Engineer: This site on the protein component of ribonuclease P from Actinomycetes sets a hydrophobic strand beside an arginine-rich helix, so a nanobody meets exposed backbone, nonpolar side chains and positive charge all at once.

The target sequence is MRRSADFQQTVRRGARGGRDTLVVHLTTSTDPGPPVVGLVVSRAVGNAVTRNRVKRRLRALVTARLGDVPDGSLLVVRAQPAAARSSSGELGRDLDRALTTARRRLTGRDEHRAPA

The starting nanobody is EVQLVESGGGVVQPGGSLRLSCAASGFTFGDSSIYWYRQAAGIERELIAAIFPDGSINYVDSVKGRFTISRDNSENTMYLQMNSLRAEDTGLYYCARSPEDGGVIFFRLTPDSWGQGTLVTVSS

How do they fit together?

Analyst: The structures and binding effects here are all inferred by computation, with nothing measured. Numbering is sequential along each chain and follows no antibody scheme. The binder's CDR3 runs alongside the target strand, making backbone hydrogen bonds with target V37, L39 and V41. CDR2 faces the helix carrying target R59, A60 and T63.

Engineer: What does S98→Q do in the binder's CDR3?

Analyst: It is predicted to be harmful. S98 has no steady contact with the target, yet with glutamine the complex cannot be modelled confidently. The longer side chain may disturb the base of the loop, though the contacts offer no explanation. The starting design remains the current lead.

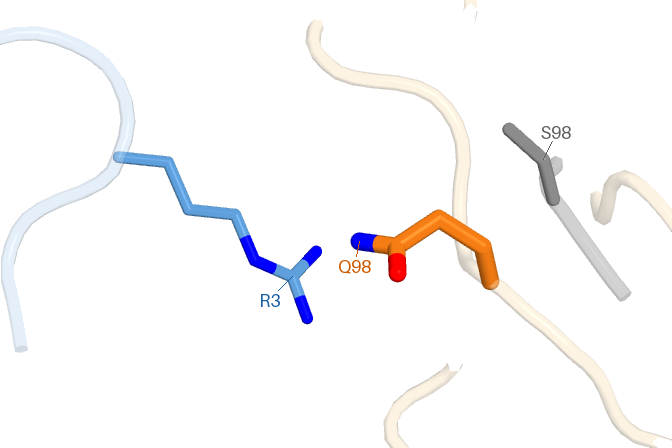
Binder S98→Q is shown with target R3, with the old side chain in gray, the new one in orange and the target in blue. In every panel, a dashed line is a polar contact in that particular model; a bond that most other predictions lack is treated as absent in the text.

Engineer: And I105→D, further along CDR3?

Analyst: That is predicted to be very helpful, and the variant becomes the current lead. Both residues make a backbone hydrogen bond with target V41 and rest against target S42, so the contacts do not explain the gain. A negative side chain plausibly suits this basic surface, with target R43 nearby, although no salt bridge appears.

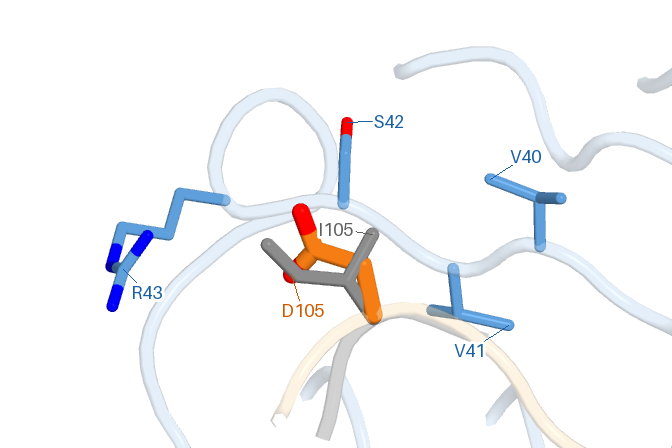
Binder I105→D appears beside target V40, V41, S42 and R43.

Engineer: What about S56→D in CDR2?

Analyst: It is predicted to be harmless, with no real gain, so the current lead keeps serine. Binder S56 hydrogen-bonds to target R59, while aspartate forms a salt bridge with it and touches target R56. Elsewhere, binder R108 comes close to the like charge of target R3, which might offset the new attraction.

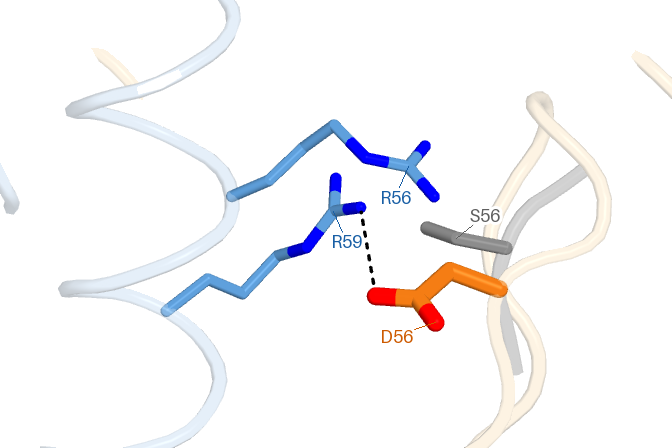
Binder S56→D is drawn with target R56 and R59.

Engineer: How does S56→F + F106→L fare?

Analyst: The pair is predicted to be harmful and is dropped. Binder F56 lies against target R56 but gives up the hydrogen bond to R59. In CDR3, L106 keeps the phenylalanine's contacts with target F7 and G38 and adds S4, while binder L47 loses touch with target L66. Either substitution could be responsible.

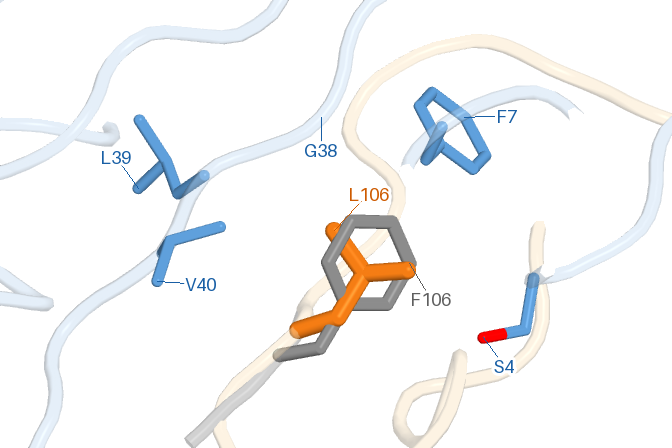
Binder F106→L sits among target S4, F7, G38, L39 and V40.

Engineer: What happens with N58→L + T110→A?

Analyst: Together they are predicted to be very harmful. In the current lead, N58 in CDR2 touches target A60. T110 in CDR3 nestles against target V36, V37 and L66 and hydrogen-bonds to the V37 backbone. The variant has no reliable placement on the target. Losing threonine's hydroxyl could matter, but this pair cannot separate the two effects.

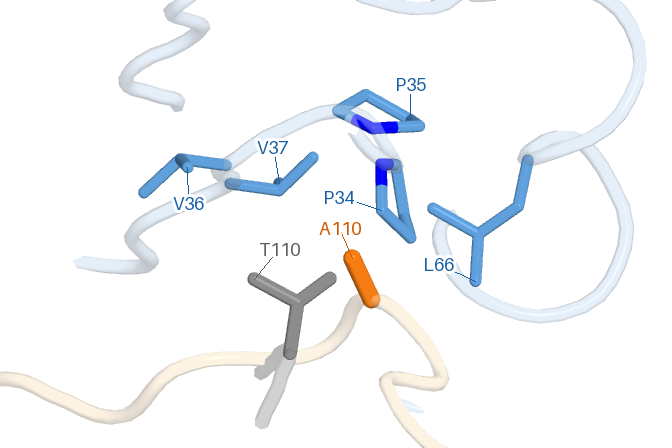
Binder T110→A is shown with target P34, P35, V36, V37 and L66.

Engineer: And L109→G in CDR3?

Analyst: This substitution is predicted to be severely harmful. Binder L109 pairs its backbone with target V37, and its side chain fits among target V37, L39, R59 and V62, bridging strand and helix. With glycine, no convincing bound arrangement emerges. It probably both empties that space and loosens the loop.

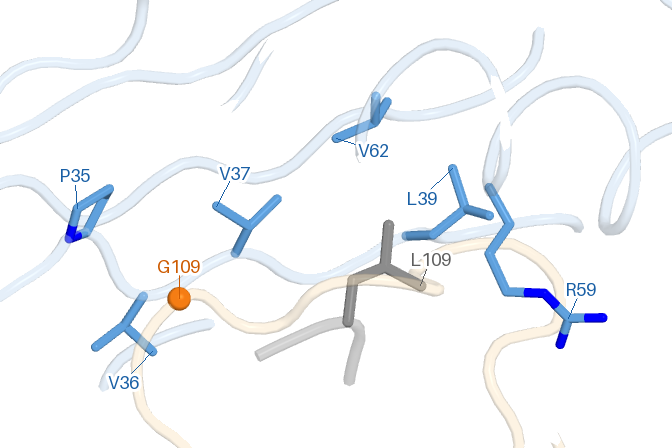
Binder L109→G is overlaid on the earlier design's pose, near target V37, L39, R59 and V62.

Engineer: What does P99→E do near the start of CDR3?

Analyst: It is predicted to be helpful, and E99 joins D105 in the current lead. Neither proline nor glutamate contacts the target steadily, so any reason is indirect. Extra negative charge may complement the basic target, or removing proline may let the loop settle differently.

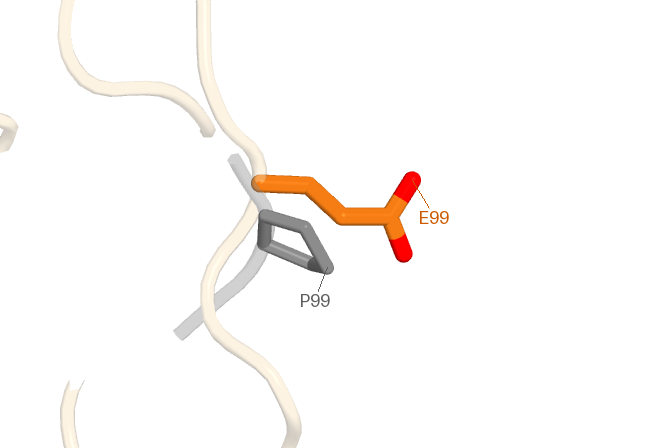
Binder P99→E is shown with no target residue close enough to draw.

Engineer: How about L109→F?

Analyst: Phenylalanine is predicted to be very harmful, so leucine stays. The backbone bond to target V37 survives, as does packing with V37 and V62, but contacts with target L39 and R59 disappear. Binder T110 also loses its hydrogen bond and packing with target V37. New contacts, including binder F107 with target R59 and binder R108 with target R3, do not compensate. Taken with glycine, this suggests a space that fits leucine closely.

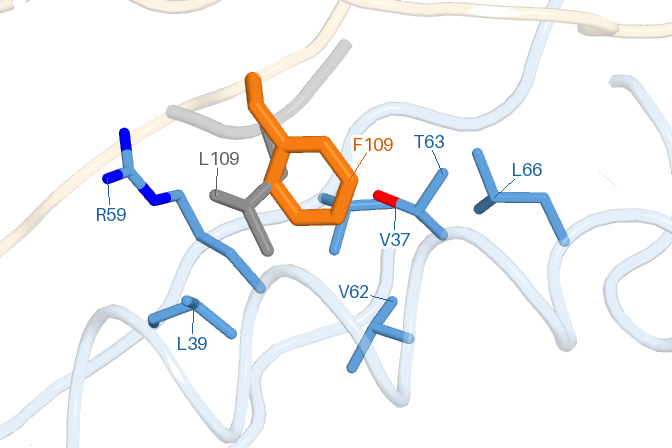
Binder L109→F is surrounded by target V37, L39, R59, V62, T63 and L66.

Engineer: What comes of S56→D + I57→T in CDR2?

Analyst: That combination is predicted to be strongly harmful. Binder S56's hydrogen bond to target R59 is lost, and D56 finds no lasting partner. Position 57 makes no steady target contact with either side chain. Since aspartate was tolerated earlier, I57 may help support the shape of CDR2.

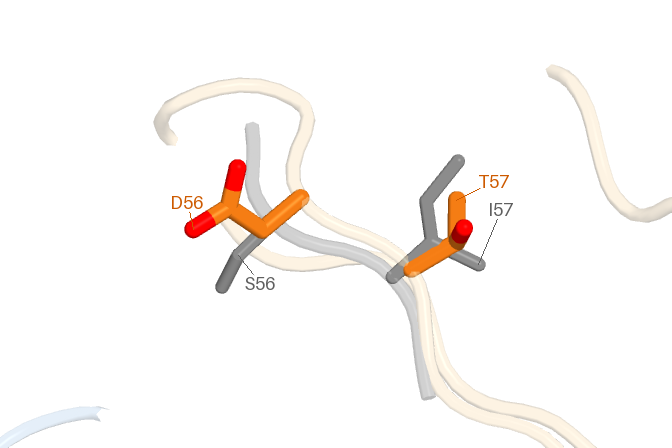
Binder S56→D + I57→T is shown with the old binder laid onto the new pose and no target residue within drawing range.

Engineer: And F107→I + T110→A, both in CDR3?

Analyst: This variant is predicted to be very harmful. Binder I107 retains the backbone bond to target L39 and the contact with K55. A110 touches only target V36, losing V37, L66 and the hydrogen bond. Binder N58 also loses a hydrogen bond to target T63, although binder V104 and R108 gain contacts. The losses point toward position 110 without clearing I107.

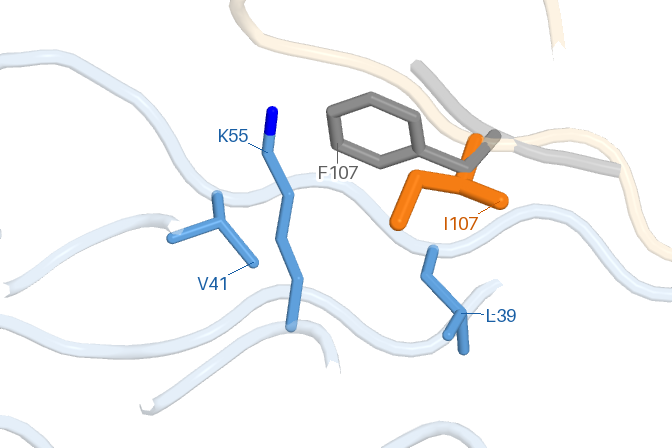
Binder F107→I lies beside target L39, V41 and K55.

Engineer: What does T110→I do alone?

Analyst: By itself it is predicted to be highly harmful, and the binder can no longer be placed with confidence. Isoleucine keeps threonine's branching but is larger and lacks the hydroxyl. The likely inference is that nonpolar bulk cannot replace a compact side chain that hydrogen-bonds to the backbone of target V37.

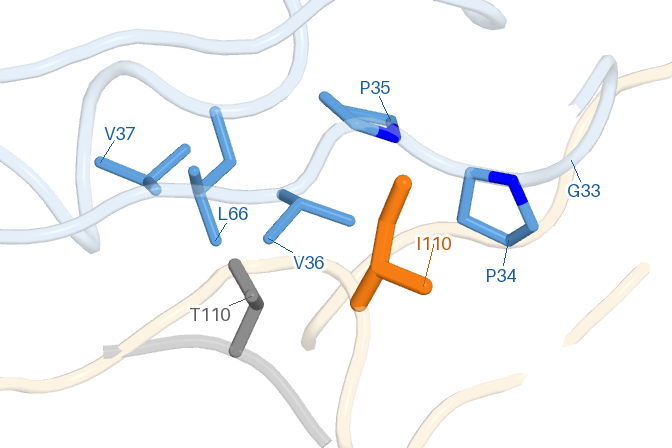
Binder T110→I is overlaid on the earlier design's pose, with target G33 through V37 and L66.

Engineer: How does S56→D fare now that the current lead carries E99?

Analyst: Again it is predicted to be harmless but no improvement, and serine stays. Aspartate trades the hydrogen bond to target R59 for a salt bridge and lies against target R56 and R59. The cost of stripping water from a carboxylate may cancel the attraction. This result also implicates I57→T, alone or in combination, in the earlier pair's decline.

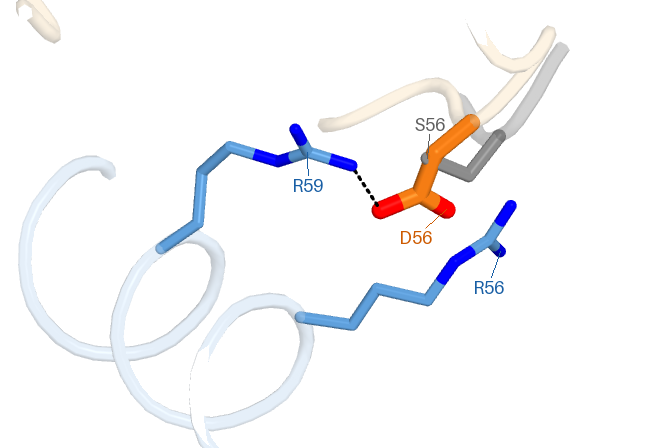
Binder S56→D appears next to target R56 and R59.

Engineer: What about D105→N + T110→Y?

Analyst: The two are predicted to be very harmful together. In the current lead, binder D105 pairs with the backbone of target V41 and touches V41 and S42, while T110 holds the same strand at V37. The variant yields no trustworthy complex. One substitution removes a charge and the other adds bulk, and their shares are unresolved.

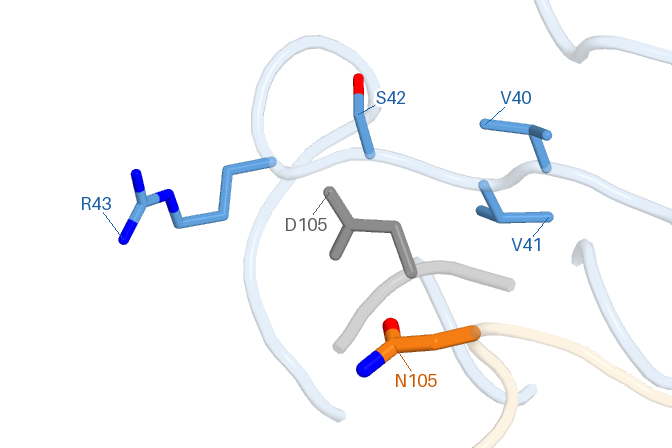
Binder D105→N is overlaid on the earlier design's pose, beside target V40, V41, S42 and R43.

Engineer: And T110→Y by itself?

Analyst: It too is predicted to be very harmful, again without a dependable bound structure. Tyrosine has a hydroxyl, but on a long ring that probably cannot fit where threonine meets target V36, V37 and L66. This substitution suffices for a large loss, so the effect of D105→N remains unknown.

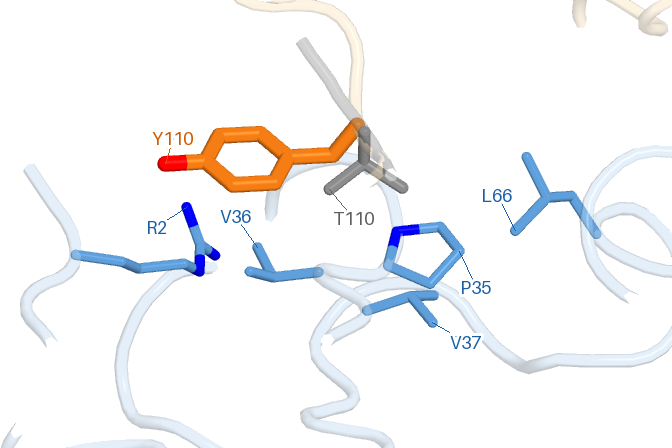
Binder T110→Y is drawn with target R2, P35, V36, V37 and L66.

Engineer: What is the result for F52→Y + T110→M?

Analyst: It is predicted to be severely harmful, and the current lead stands. F52 in CDR2 normally rests on target R59, but the variant's placement is too uncertain to assign contacts. Methionine cannot donate threonine's hydrogen bond to target V37, which fits the other results at binder position 110. F52→Y cannot be judged separately.

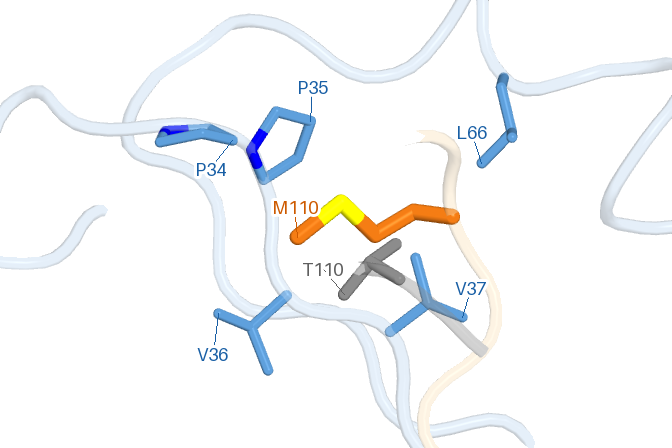
Binder T110→M is shown near target P34, P35, V36, V37 and L66.

Engineer: How does G30→S + I34→M in CDR1 fare?

Analyst: The pair is predicted to be helpful, and both substitutions enter the current lead. Neither position has a steady target contact before or after. Elsewhere, binder F107 gains a contact with target V41, and binder N58 exchanges its hydrogen bond to target T63 for packing. A subtle shift in the loops is possible, but neither substitution can take the credit alone.

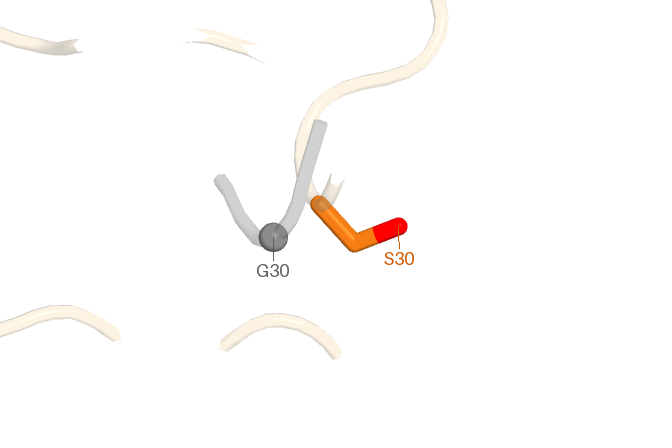
Binder G30→S is shown with no target residue near enough to include.

Engineer: Which design ranks highest overall?

Analyst: The one carrying G30→S + I34→M + P99→E + I105→D. It is predicted to be far better than the start, with a confidently modelled interface.

Its sequence is EVQLVESGGGVVQPGGSLRLSCAASGFTFSDSSMYWYRQAAGIERELIAAIFPDGSINYVDSVKGRFTISRDNSENTMYLQMNSLRAEDTGLYYCARSEEDGGVDFFRLTPDSWGQGTLVTVSS

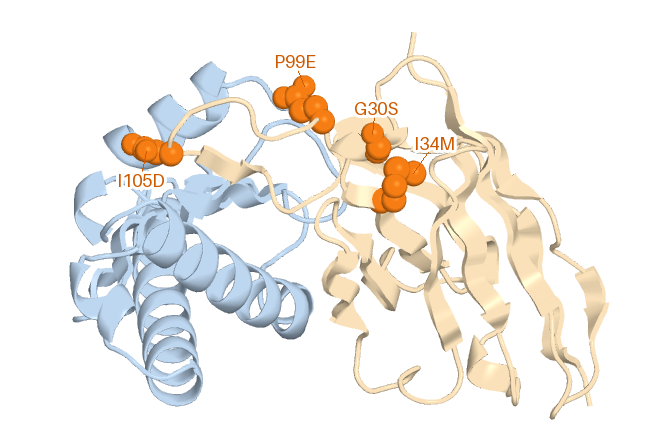
The whole final complex has the target in pale blue and the binder in pale orange, with side chains that differ from the start as orange spheres.

Engineer: So what does this target want from a binder?

Analyst: The predictions favor a CDR3 that pairs with the target strand, joining the backbones of binder positions 105, 107 and 109 to target V41, L39 and V37. They favor leucine at 109 to fill the space between strand and helix, and threonine at 110 for compact packing plus a hydrogen bond. Binder F106 supplies an aromatic contact with target F7, G38 and V40, and F107 with target V41 and K55, though neither ring's contribution is isolated.

Along the helix, binder F52, D54 and S56 meet target R59 with a ring, a salt bridge and a hydrogen bond, while binder N58 and L47 touch target T63. Acidic residues are favored at binder positions 105 and 99, but one at 56 adds nothing despite its salt bridge. The S30 and M34 pair is favored without direct contact.

The predictions argue most clearly against glycine or phenylalanine at binder position 109, larger residues at 110 and glutamine at 98. They also counsel caution at binder I57, since a residue that makes no steady contact may still position those that do.